# Mutating a minibinder against Unc-45 myosin chaperone A

The target is rodent Unc-45 myosin chaperone A, possibly a single domain of it: MTASSAEQLRKEGNELFKCGDYEGALTAYTQALDLGATPQDRAVLHRNRAACHLKLEEYEKAETEASKAVLTLETGVPSPTSV

The starting minibinder is: SEEEAWKELAELEATASTGRQRRRFRRMVRSARRQNRRWKAENPDASPEEVALQTQSLPYQVIVRLARMLAQ

Computed backbone of the complex, before any changes:
């Protein structure tokens, strides 16, 4: 699978987010992470997951995901995909 | 783009439920943007890659702070 597939999943997640389906968006972003995105792309996916968790009022999970985004950028090492 | 990233960050203000939290969040965003501008002024020879990483990292750090504030 290529970065194109991960990008399609990210865009699908973005559309679900705009529709208010935050759980569906989380699923799509997780699938994109599983495809092995670049550190920059992984950081965006973690940021998007954090936004989903904020909308779901899951603030501790949102903090965790946002921290993963920062860590990915600061180290250049892909972060874990775990929820 | 950089301005789009800051705009997306600012839109997360809607997740804060009180006026105090929203005002504090706006201050966090403003402070991060000042830090970004200061960093650029102090690093005029930074590569496009370094500038991009700085631009991406600061908004994400603000999201960490927002989530932490809302968890309290």
């Amino acid at each position: 699978m290529t970065a194109s597939s991960a990008e399609q999943l990210r865009k699908e997640g973005n559309e679900l987010f705009k529709c208010g389906d935050y759980e569906g968006a989380l699923t799509a972003y997780t699938q994109a992470l599983d495809l092995g995105a670049t550190p920059q792309d992984r950081a965006v996916l973690h940021r998007n997951r954090a936004a989903c968790h904020l909308k779901l009022e899951e603030y501790e999970k949102a903090e965790t995901e946002a921290s993963k985004a920062v860590l990915t950028l600061e180290t250049g090492v892909p972060s874990p995909t775990s929820v | 783009s950089e301005e789009e990233a800051w705009k997306e960050l600012a839109e997360l203000e809607a997740t804060a439920s009180t006026g105090r939290q929203r005002r504090r969040f706006r201050r966090m965003v403003r402070s991060a943007r000042r830090q970004n501008r200061r960093w650029k002024a102090e690093n005029p020879d930074a590569s496009p890659e370094e500038v991009a990483l700085q631009t991406q990292s600061l908004p994400y750090q603000v999201i960490v702070r927002l989530a932490r504030m809302l968890a309290q």

However plausible they seem, all structures and binding effects here are computed predictions, not measurements.

## R68K/L70A

The working design, meaning the best so far, is initially the starting sequence. On its third helix, R68 forms a salt bridge with target E63, and L70 rests against target Y59. How is R68K/L70A predicted to fare against it?

It fares far worse and is dropped. No reliable bound structure emerges. Lysine keeps the charge but has less reach, and alanine removes most of a hydrophobic side chain, so either mutation could be responsible.

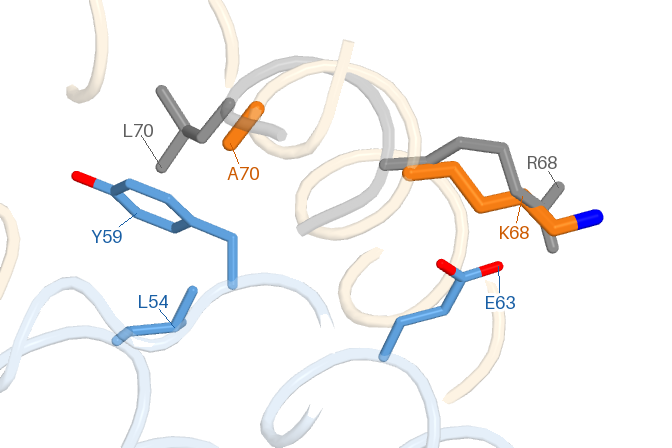
R68K/L70A near target L54, Y59 and E63, with old side chains in gray, new ones in orange and target residues in blue. These views use one predicted model apiece and draw its polar contacts as dashes; the text counts only contacts that most of the models share.

## S57Q/L66S

Also on helix 3, binder S57 grazes target V70 and L73, while L66 brushes target L54. Is S57Q/L66S predicted to bind worse than the working design?

Yes, much worse, and it is discarded. Its placement on the target is uncertain. Glutamine may crowd a small site, or serine may remove useful hydrophobic bulk.

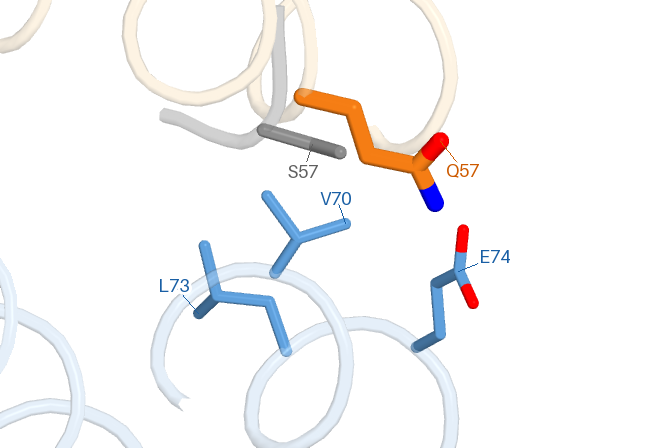
S57Q beside target V70, L73 and E74.

## Q61L

Binder Q61, midway along helix 3, lies against target V70. True or false: Q61L is expected to bind less tightly than the working design.

True, by a wide margin, so Q61 stays. No dependable binding arrangement is found. Leucine might seem a natural partner for valine, but target E74 is also nearby, and the site may prefer a side chain with a polar tip.

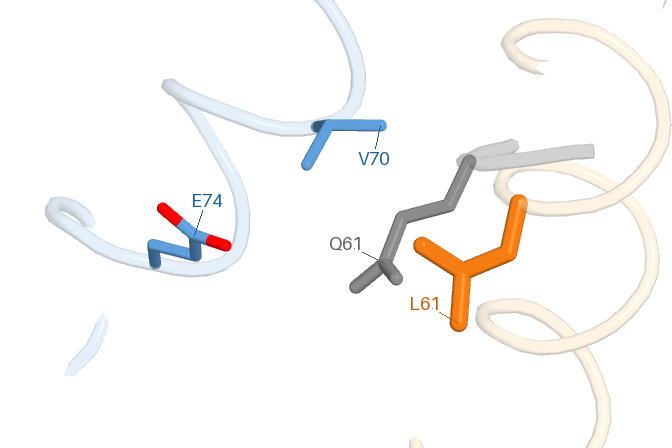
Q61L beside target V70 and E74.

## R68H

This variant changes only binder R68, the salt-bridge partner of target E63. Is R68H predicted to be a stronger binder?

No, it is a far weaker one, and R68 is kept. The complex cannot be modelled with confidence. Histidine is shorter and mostly uncharged at neutral pH, so it probably cannot replace arginine's pairing with the glutamate.

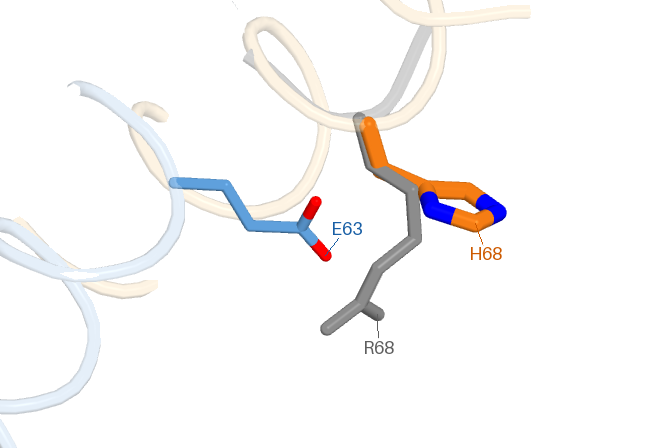
R68H beside target E63.

## A14S/Q61K

Binder A14, on helix 1, has no lasting target contact, while Q61 touches target V70. How does A14S/Q61K compare with the working design in the predictions?

It fares about equally and is not adopted. S14 hydrogen-bonds to target K55, and K61 keeps the V70 contact while adding a salt bridge to target E74. Binder E8 trades its backbone hydrogen bond with target R47 for a salt bridge. Lysine fits the idea that position 61 prefers a polar tip, although the added contacts bring no clear benefit.

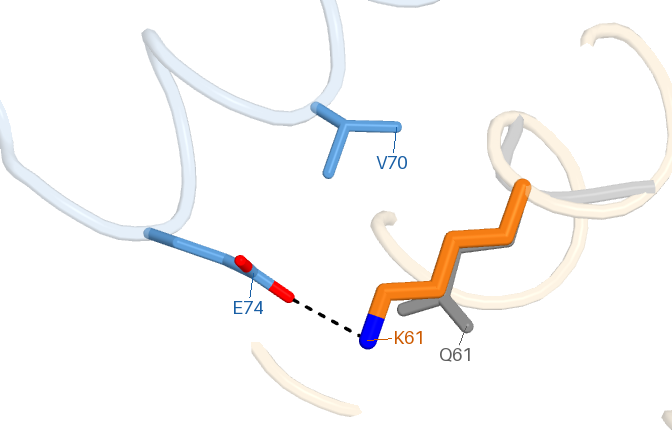
Q61K beside target V70 and E74.

## V51I

Binder V51, early in helix 3, makes no regular contact with the target. Is V51I modelled as a worse binder than the working design?

No, it is roughly equivalent, and the working design stands. I51 also stays clear of the target, though binder Q56 loses its contact with target L73. An extra carbon away from the interface seems easy to accommodate.

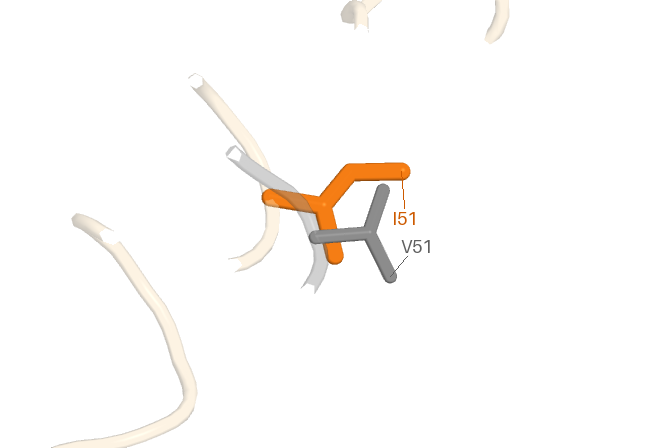
V51I, with no target residue close enough to be drawn.

## A14D/D45N

Neither binder A14 on helix 1 nor D45 in a loop touches the target consistently. True or false: A14D/D45N is predicted to bind less tightly than the working design.

False; it binds more tightly in the model and becomes the working design. D14 forms a salt bridge with target K55, N45 stays off the interface, and binder L12 loses its packing against target L54. The charge pair is a plausible cause, since aspartate complements lysine more fully than the neutral serine tried earlier. Still, neither mutation is tested alone, so the credit is shared.

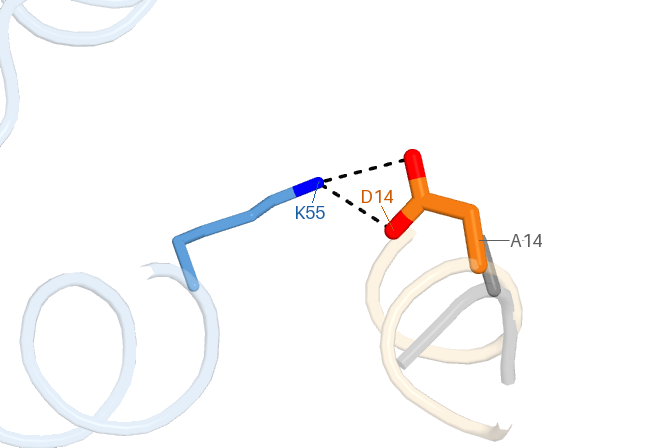
A14D beside target K55.

## L9M/L12I

On helix 1 of the new working design, L9 lightly touches target R47, and L12 sits against target A51. Does L9M/L12I make a stronger binder in the prediction?

No, it makes a much weaker one and is set aside. It has no trustworthy bound position. Both replacements are hydrophobic, which suggests that shape matters at one or both sites.

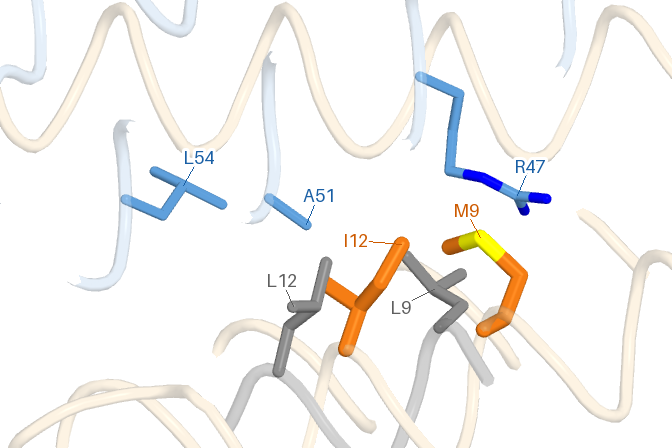
L9M/L12I near target R47, A51 and L54.

## L70V

Binder L70, near the end of helix 3, leans on the ring of target Y59. Briefly, how is L70V expected to fare against the working design?

It fares far worse, so leucine stays. V70 still meets Y59, and binder S57 and A71 even gain contacts with target L73 and Y59, respectively. The contacts therefore do not explain the loss. Valine, like the alanine tried earlier, is smaller than leucine and may cover the ring less well.

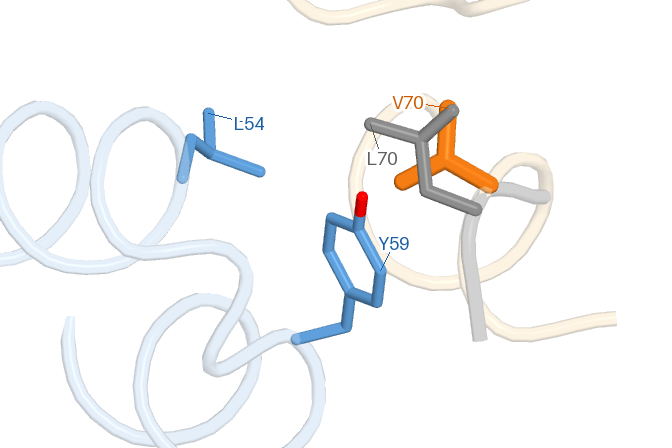
L70V near target L54 and Y59.

## L12I

Here the mutation of binder L12, which contacts target A51, is made on its own. Is L12I predicted to be worse at binding than the working design?

Yes, far worse, and it is rejected. Again no reliable complex forms. Isoleucine has leucine's atoms but branches next to the backbone, which may spoil the fit or strain the helix. This mutation could account for the L9M/L12I result, leaving the effect of L9M unknown.

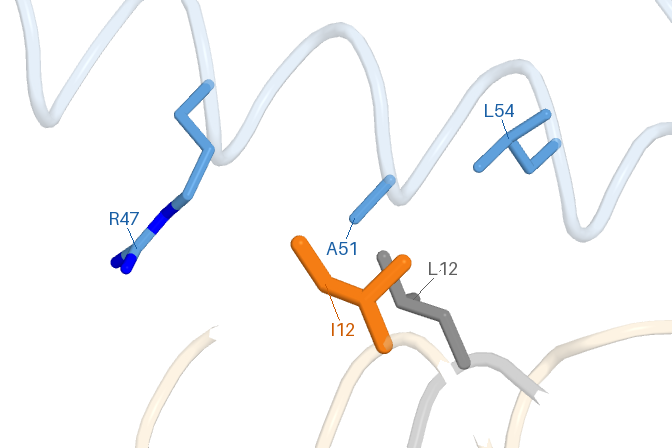
L12I near target R47, A51 and L54.

## L9D

Binder L9 makes only glancing contact with target R47. True or false: L9D is computed to bind less tightly than the working design.

True, and the drop is large, so L9 remains. The model cannot place this variant confidently. An acid near an arginine looks attractive, but aspartate is a poor helix former, and leucine may help hold the binder's own helices together.

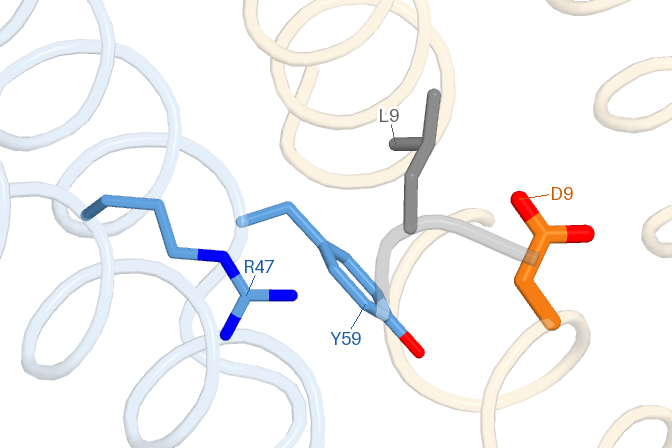
L9D near target R47 and Y59, with the variant laid onto the working design's pose.

## T15F

Binder T15, on helix 1, nestles against target L54 and K55. Is T15F expected to be a stronger binder?

No, it is much weaker and is not kept. F15 touches the same two residues, but the salt bridge between binder D14 and target K55 disappears. The large ring probably disturbs the local fit and pulls that pair apart.

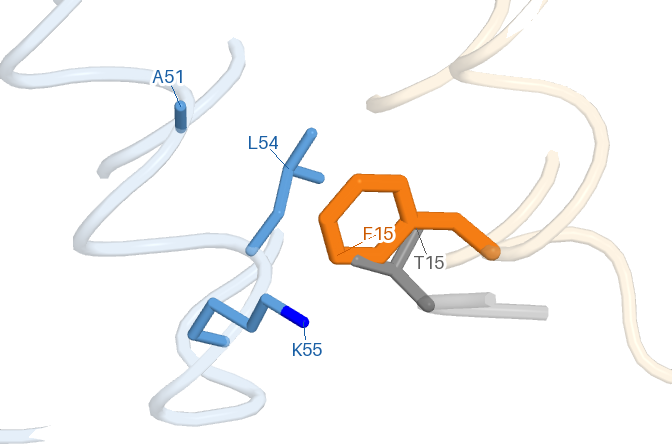
T15F near target A51, L54 and K55.

## L9D/E49F

Binder L9 skims target R47, while E49, at the start of helix 3, has no persistent target contact. What do the predictions say of L9D/E49F beside the working design?

It fares far worse and is dropped. The bound arrangement is uncertain. L9D alone already causes a large loss, so the result shows only that E49F does not rescue it.

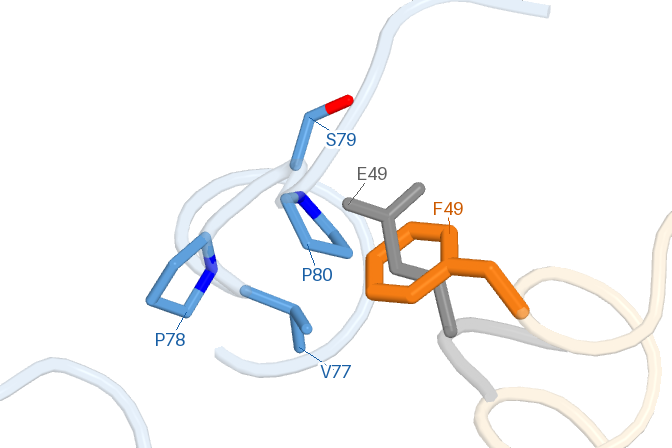
E49F near target V77, P78, S79 and P80.

## N36L

Binder N36 lies on helix 2 and has no stable contact with the target. Is N36L predicted to bind worse than the working design?

No, it is better, and it joins A14D/D45N in the working design. L36 makes no stable target contact either, so the interface offers no direct explanation. Leucine favors helices more than asparagine does and may steady the binder's fold.

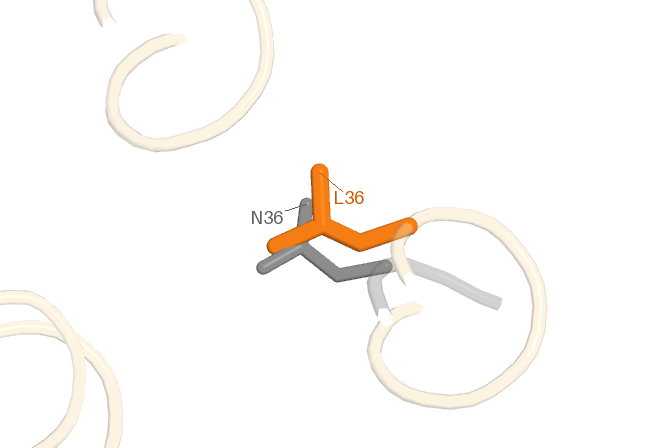
N36L, with no target residue near enough to be shown.

## L12E/Q56Y

In this working design, L12 only brushes target R47, A51 and L54, while Q56 on helix 3 rests on target L73. True or false: L12E/Q56Y is modelled as binding less tightly.

True, far less tightly, and it is discarded. E12 gains a salt bridge to R47 and settles against L54, but Y56 only grazes target Q40 and L73. The new charge pair may not repay the loss of leucine's hydrophobic fit, or tyrosine may sit poorly at position 56. The two effects cannot be separated.

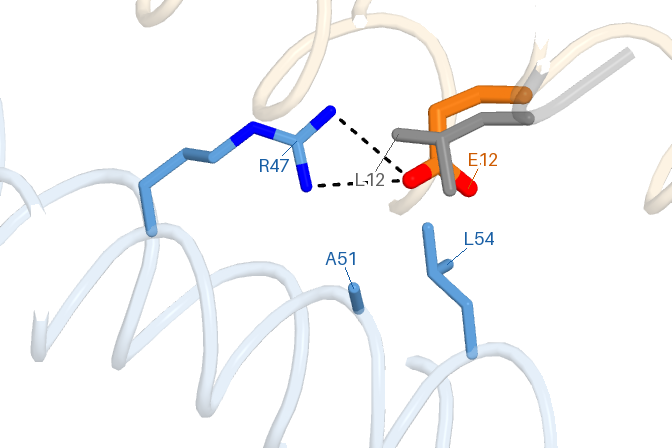
L12E near target R47, A51 and L54.

## I63R/V64M

On helix 3, binder I63 contacts target R47 and A66, and V64 also meets A66. Is I63R/V64M a stronger predicted binder?

No, it is far weaker and is not adopted. No convincing complex is obtained. Arginine would put a positive charge near target R47, and methionine may be too long for the space over A66. Either could disrupt the center of the interface.

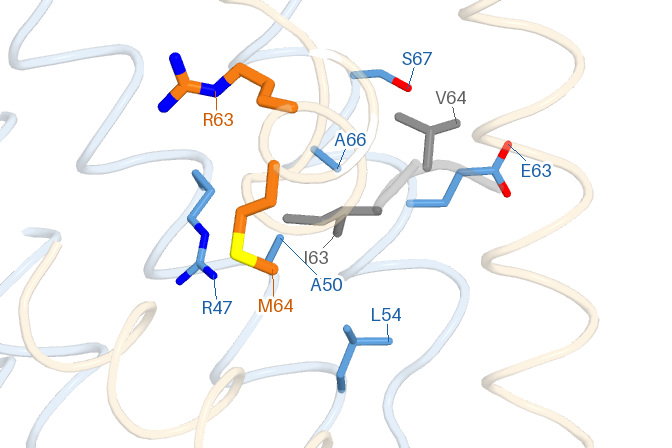
I63R/V64M near target R47, A50, L54, E63, A66 and S67, with the variant laid onto the working design's pose.

## The resulting design

The best design overall carries A14D/N36L/D45N. It is predicted to bind far better than the starting sequence, and its interface is modelled with confidence.

Its sequence is: SEEEAWKELAELEDTASTGRQRRRFRRMVRSARRQLRRWKAENPNASPEEVALQTQSLPYQVIVRLARMLAQ

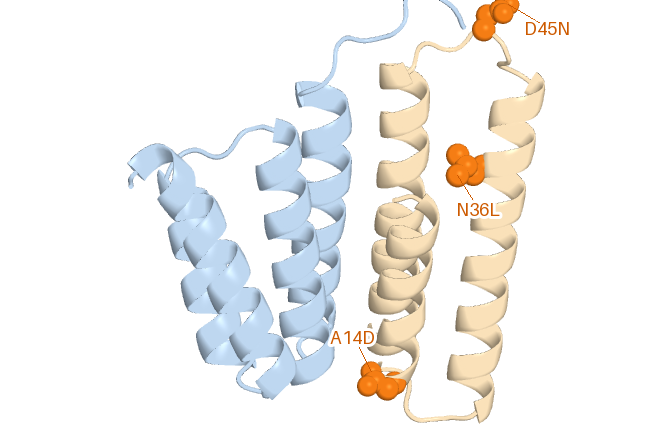
The whole final complex, with the target in pale blue, the binder in pale orange and the side chains that differ from the start as orange spheres.

## What this target wants from a binder

The predictions favor a largely hydrophobic face on binder helix 3. Y60 spans target A43, R47, A69 and L73, while L53 and Q56 also meet L73. I63 and V64 cover target A66, A67 lies over target A62 and E63, and L66 reaches target L54. These roles come mainly from the modelled structure, as none of these residues is mutated alone. Single mutations support leucine at binder 70 against target Y59, arginine at 68 against target E63, and a polar-tipped side chain at 61 beside target V70.

On helix 1, the models favor leucines at 9 and 12, a compact residue at 15 against target L54 and K55, and probably an acid at 14 to pair with K55. Binder E8 adds a backbone hydrogen bond with target R47. Away from the interface, leucine at 36 helps, perhaps by supporting the fold.

The predictions argue against a ring at 15, aspartate at 9, leucine at 61, and shortening the side chains at 68 or 70. Even conservative swaps such as L12I and L70V can be costly, and an added salt bridge does not by itself guarantee tighter predicted binding.